The surface this binder covers is a patch of loops and one neighbouring helix on an acyltransferase from Enterococcus, with greasy side chains lying among polar groups and exposed backbone. The binder is an 89-residue miniprotein that meets the patch with two helices.

Target sequence: MDPIIEKRLKLINTFENNQLRILLFRKSVRSCGEELFLGKDVFFLSGSNITIGKNVIVMDNVCFLDFDTINIGNNVIIGEGVTVYPGVTVGDNVILNPFTVVKKSIF

Starting binder: PDGAEVKVYRKGDKLVLLIIVRFKGHEGRFRIEVPISETNANISIIVFNTVLKWINEKGLKDYGRIMTEVLVKVKQRLREVRLKIAAEQ

The two are predicted to dock like this:
Amino acid sequence: MDPIIEKRLKLINTFENNQLRILLFRKSVRSCGEELFLGKDVFFLSGSNITIGKNVIVMDNVCFLDFDTINIGNNVIIGEGVTVYPGVTVGDNVILNPFTVVKKSIF
Amino acid sequence: PDGAEVKVYRKGDKLVLLIIVRFKGHEGRFRIEVPISETNANISIIVFNTVLKWINEKGLKDYGRIMTEVLVKVKQRLREVRLKIAAEQ
């Protein structure tokens, strides 16, 4: 893993201040809309392959396997423990149930 | 054939991960011990770095699919063992 990405990921998961955690996450991903909620214990491989729309809730233990592009739409709830496969697009207004492994795009 | 096998079990105050990776005709076997309190994200970092080091030593490329399988299975086995530990309390 790129040492810079590893350090950012560890900081995102160590800070108690949610505003700082969200700032580092926004800096790590390709793009991120307004009104992000970011849970604890999140994982990504690079971040630069991830695009996230507005009003997205990322719950605890969410894993983005961004070996290829991951696109998250607007008004999405990503439940606790969800894992998102490389190349997946999650459409607007989708609710991903906890512990779902998302192998294919969902709209 | 390409694929991964993952076992996770508790040993005292630690979790032990046993990982077998078969990739492009090579087989790697890994034993990773972490504190039981270690987060899933940190375990995923350790596993990724360990397996990637082996992939690079073998001069192999295009590891996204096999690494995805490893990381997904590690997360699944971690959930299983953590639920079992919680049920024992």

The structures are predictions, and every gain or loss in binding is a computational model's judgement of them, with nothing measured. Each round changes the binder and compares it with the parent, the best design so far.

Q: In round 1, does Thr39→Ser/Ile45→Met make this a weaker binder of the target?

A: No, predicted binding is about the same, and the parent stays. In the binder's first helix, Ile45 rests against the target's Met1, Glu6, Leu9, Lys10 and Phe43. Methionine, also sizeable and greasy, keeps all but Phe43, which binder Ala41 now touches. At loop position 39, serine only grazes the target's Asp41, as threonine does.

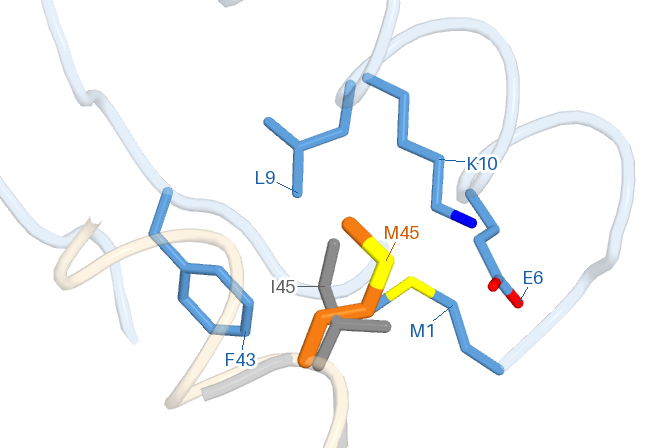
Ile45→Met beside target Met1, Glu6, Leu9, Lys10 and Phe43, with the old side chain gray, the new one orange and target residues blue. Only one of the repeated predictions is pictured each time, with dashes for its possible hydrogen bonds; only those that persist from model to model count as bonds in the text.

Q: What's the likely effect of Ile45→Ala/Arg79→Met in round 2?

A: Likely a large loss in binding, so the pair is dropped. Alanine reaches only the target's Met1, giving up the rest of isoleucine's partners. In the binder's second helix, Met79 lies against the target's Phe99 just as arginine does. The emptied space at 45 is a plausible cause, though the lost charge at 79 may matter too.

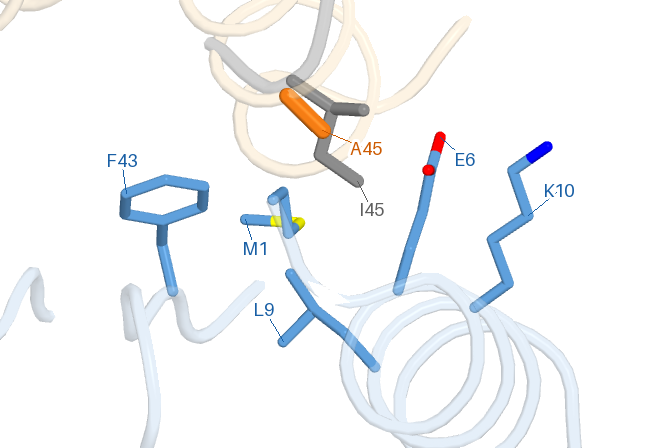
Ile45→Ala with target Met1, Glu6, Leu9, Lys10 and Phe43.

Q: I'm curious whether round 3, Ala41→Gln/Lys75→Gln, leaves the target bound more firmly than the parent does.

A: No, much less firmly in the prediction, and the parent stands. In the first helix, Gln41 trades a backbone hydrogen bond to the target's Asp41 for bonds to Asn13 and the backbone of Leu9 and Val42. Binder Asn40 loses its bond to Asp41 too. In the second helix, Lys75 bonds to the target's Thr83 and the backbone of Asn61, Gly81 and Val82, whereas Gln75 holds no lasting contact. New bonds at one site evidently need not repay losses elsewhere.

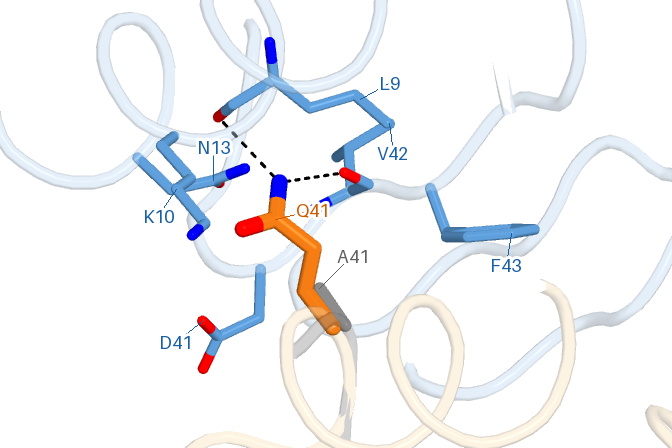
Ala41→Gln among target Leu9, Lys10, Asn13, Asp41, Val42 and Phe43.

Q: Is Thr39→Asp, in round 4, an upgrade?

A: No, more of a predicted sidegrade, and it is not kept. Threonine hardly reaches the target's Asp41, while aspartate sits against it, bringing like charges together. We might expect repulsion, but a loop at the edge of the interface may leave the charges well screened by water.

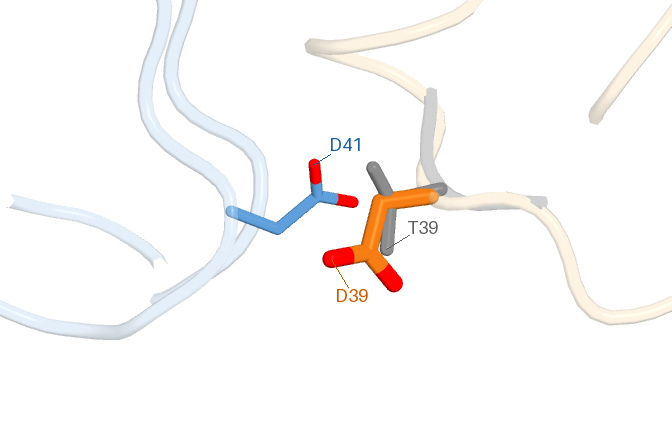
Thr39→Asp next to target Asp41.

Q: Does Val72→Leu weaken the binder in round 5?

A: Yes, its predicted binding is far weaker, so valine stays. From the second helix, Val72 touches the target's Tyr85. Leucine keeps that contact and adds Thr83 and Val101, which sounds like progress. Perhaps the longer side chain crowds this spot, but the contacts alone don't explain the loss.

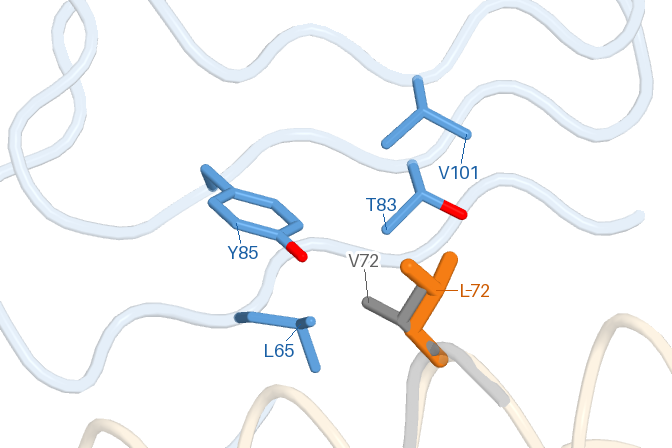
Val72→Leu with target Leu65, Thr83, Tyr85 and Val101.

Q: What should we expect from Leu52→Trp/Arg79→Gln in round 6?

A: Likely a large loss in binding, and neither change is kept. Leu52, in the first helix, only brushes the target's Met1, and tryptophan finds no steady partner. Gln79 still meets the target's Phe99, so the contacts reveal little. Both pairs that remove Arg79 have now fared badly, which casts suspicion on that removal without isolating it.

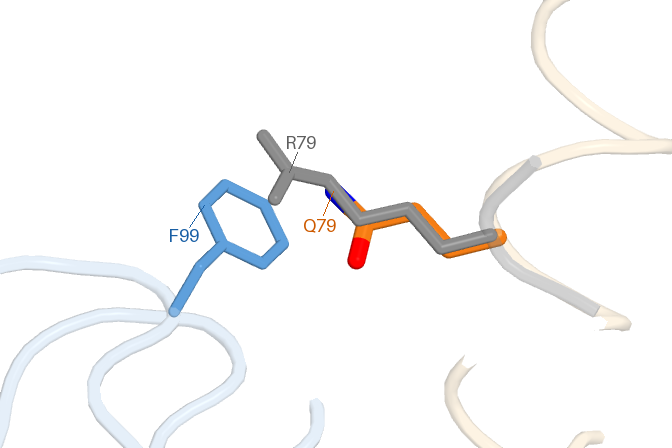
Arg79→Gln beside target Phe99.

Q: Is the target held more firmly after Phe48→Trp/Tyr63→Leu in round 7?

A: No, less firmly by the model's estimate, so we keep the parent. Trp48, in the first helix, meets the same greasy target residues as phenylalanine: Met1, Leu45 and Phe67. Leu63, in the second, still touches the target's Phe67. With the partners unchanged, we can only guess at a poorer fit, from the larger ring at 48 or the missing ring at 63.

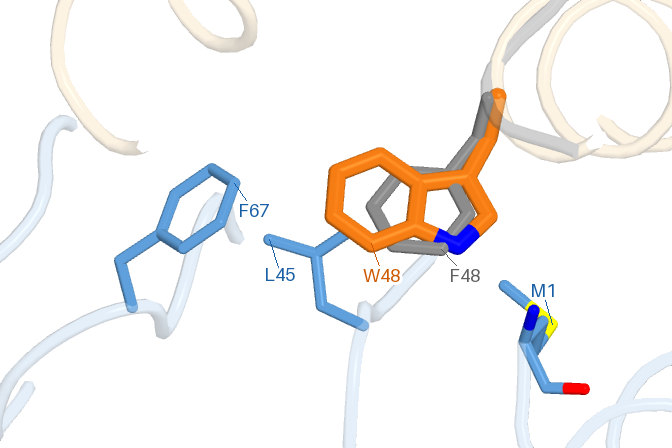
Phe48→Trp with target Met1, Leu45 and Phe67.

Q: Is round 8's Gly64→Pro an upgrade?

A: Yes, a predicted upgrade, and it becomes the parent. Glycine, in the second helix, has no side chain and scarcely reaches the target's Phe67. Proline sets a small nonpolar ring against that aromatic face. Proline often disrupts helices, but here the added contact, and perhaps a stiffer backbone, seem to outweigh any cost.

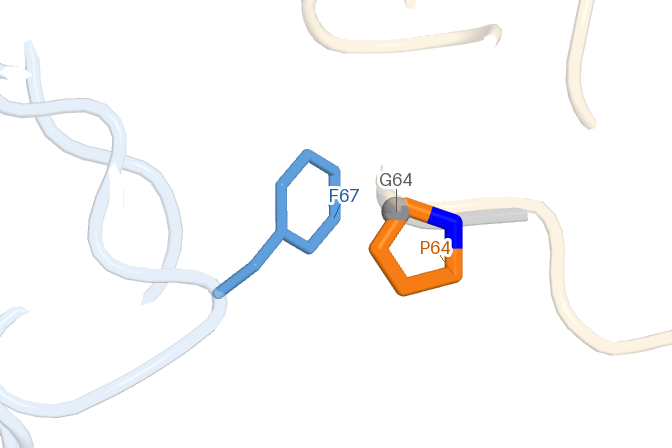
Gly64→Pro beside target Phe67.

Q: In round 9, does Phe48→Tyr make the binder weaker?

A: No, computed binding is essentially unchanged, and phenylalanine stays. Tyrosine offers the same ring to the target's Met1, Leu45 and Phe67, and its hydroxyl gains no hydrogen bond to the target. The ring appears to do the work.

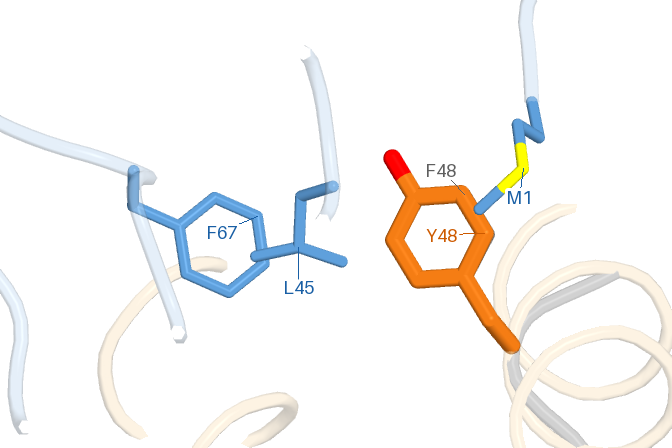
Phe48→Tyr with target Met1, Leu45 and Phe67.

Q: What's the likely effect of Pro64→Ala/Lys75→Arg in round 10?

A: Likely a gain in binding, and both changes enter the parent. Alanine keeps the contact with the target's Phe67 and is generally comfortable in a helix. Like lysine, Arg75 lies along the target's Cys63 and bonds to Thr83 and the backbone of Asn61 and Gly81. It gives up the Val82 backbone and gains the Asn61 side chain. Arginine's broad, charged tip plausibly suits this cluster of oxygens, but the credit belongs to the pair.

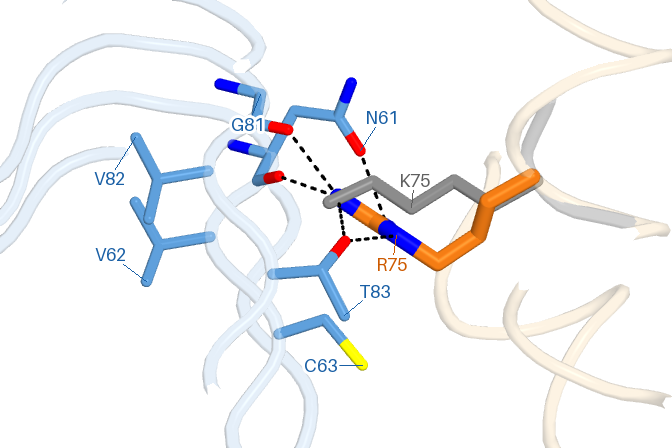
Lys75→Arg among target Asn61, Val62, Cys63, Gly81, Val82 and Thr83.

Q: I'd welcome your view on round 11: does Arg75→Met leave the target more firmly bound?

A: No, far less firmly in the model, so arginine stays. Methionine keeps the contact with the target's Cys63 but cannot donate side-chain hydrogen bonds, and those to Asn61, Gly81 and Thr83 vanish. Binder Asn40 also loses its hold on the target's Asn61. This lone change suggests that 75 needs a charged, bond-donating tip as well as length, which also fits the glutamine in round 3.

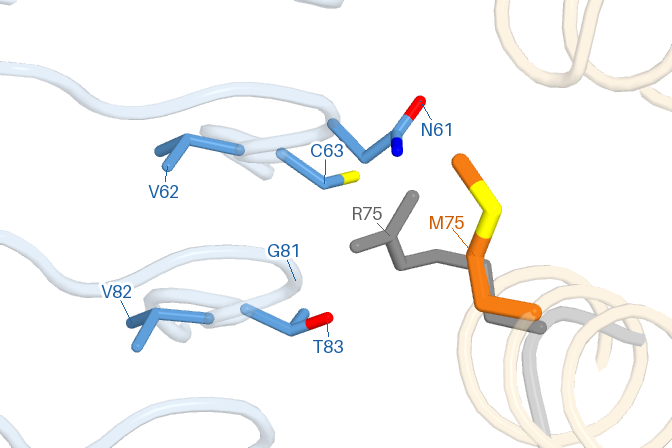
Arg75→Met among target Asn61, Val62, Cys63, Gly81, Val82 and Thr83.

Q: Is Leu52→Tyr an upgrade in round 12?

A: No, the prediction makes it a sidegrade, and leucine stays. The faint touch on the target's Met1 disappears, and tyrosine settles on nothing else. Since one aromatic ring is tolerated here, round 6 points somewhat more toward Arg79→Gln, although tryptophan is bulkier still.

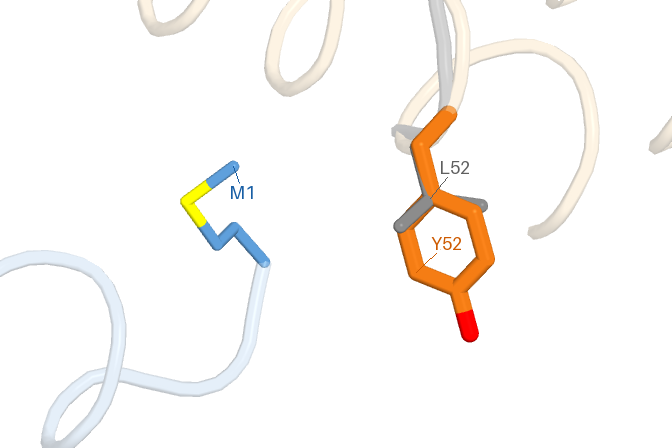
Leu52→Tyr near target Met1.

Q: Does Asn49→Ser/Arg79→Val, in round 13, give a weaker binder?

A: Yes, weaker as modelled, and the pair is set aside. From the first helix, Asn49 hydrogen-bonds to the target's Glu6 and the backbone of Met1. Serine, apparently too short, makes neither bond and only skims Met1. Val79 keeps the contact with the target's Phe99. The lost bonds offer a reason, but once again Arg79 goes at the same time.

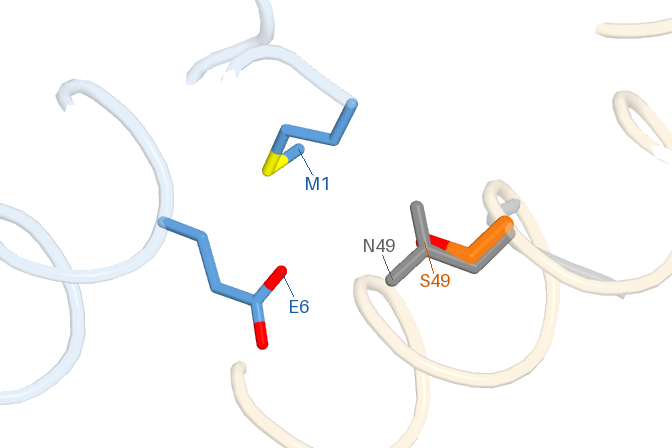
Asn49→Ser with target Met1 and Glu6.

Q: What is Met67→Leu likely to do in round 14?

A: Likely no real change in binding, so methionine remains. Either side chain extends from the binder's second helix to the target's Phe67. They are similarly sized and nonpolar, which seems to be enough here.

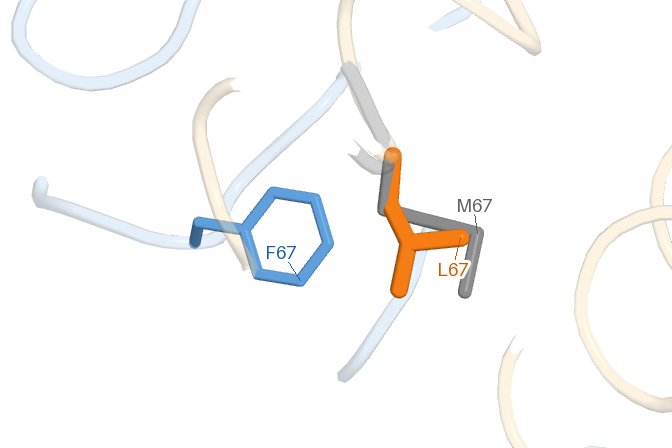
Binder Met67→Leu beside target Phe67.

Q: I wonder whether Leu71→Trp, in round 15, holds the target more firmly than the parent does.

A: No, the predicted hold is much looser, and leucine stays. Leu71, in the second helix, rests on the target's Leu65. Tryptophan reaches Phe43, Leu45 and Phe67 as well, all chemically suitable partners. Yet the binder already covers those residues, so the big ring may be wedging into occupied space. As in round 5, touching more need not mean fitting better.

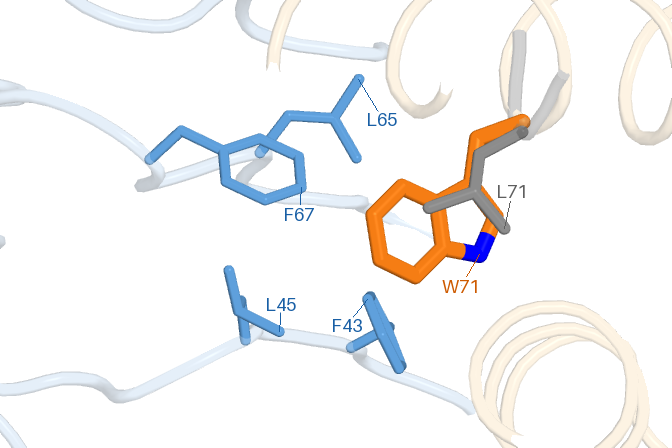
Leu71→Trp with target Phe43, Leu45, Leu65 and Phe67.

Q: Is Val72→Asp an upgrade in round 16?

A: No, a sidegrade by the computation, and the parent stands. Aspartate stays against the target's Tyr85 and adds a hydrogen bond to it. Binder Thr68 loses the target's Leu65 and gains Pro86, while Arg75 picks up the Val82 backbone. The new bonds may offset the cost of bringing a charge into the interface. Aspartate's tolerance, set beside leucine's loss, suggests that compactness matters more than greasiness here.

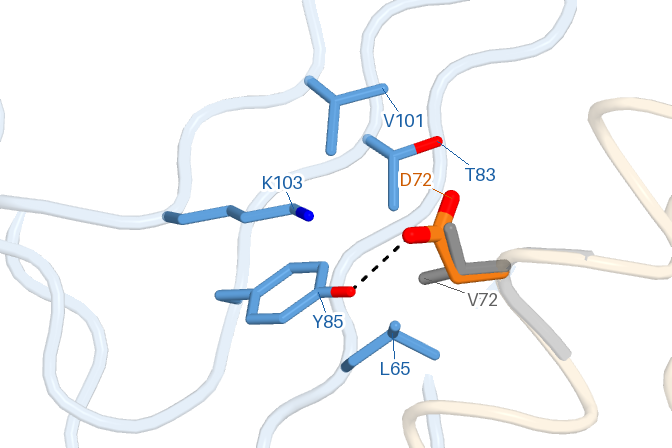
Val72→Asp with target Leu65, Thr83, Tyr85, Val101 and Lys103.

The best design overall comes from round 10 and differs from the start by Gly64→Ala/Lys75→Arg. It is predicted to bind far better than the start, with a confidently modelled interface.

Final binder: PDGAEVKVYRKGDKLVLLIIVRFKGHEGRFRIEVPISETNANISIIVFNTVLKWINEKGLKDYARIMTEVLVKVRQRLREVRLKIAAEQ

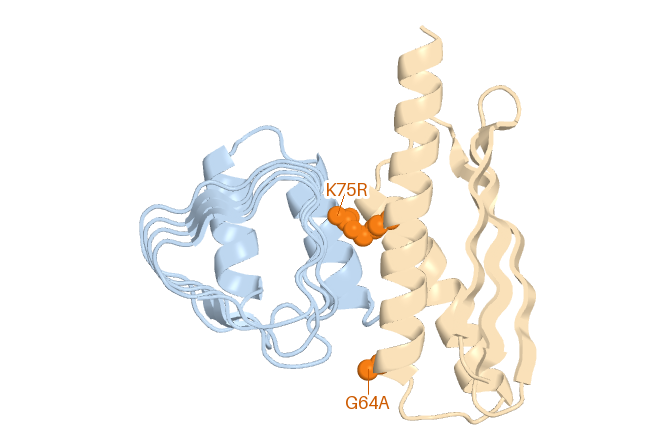
The final complex, with the target pale blue, the binder pale orange and the side chains that differ from the start as orange spheres.

So what does this target want? The predictions favor a long, positively charged hydrogen-bond donor at binder position 75, facing the target's Asn61, Gly81 and Thr83. Around the target's Phe67 they favor a small nonpolar side chain at binder position 64, methionine or leucine at 67, and phenylalanine or tyrosine at 48. At 45, facing the target's helix, a substantial greasy residue such as isoleucine or methionine appears suitable. Binder Ala41, Asn49, Tyr63 and Arg79 look worth keeping, though each is changed only alongside something else. Positions 39 and 52 seem to contribute little.

The predictions disfavor removing the charged tip at 75 and enlarging the binder's Leu71 or Val72. In these models, filling a small gap and preserving polar contacts does more than adding bulk.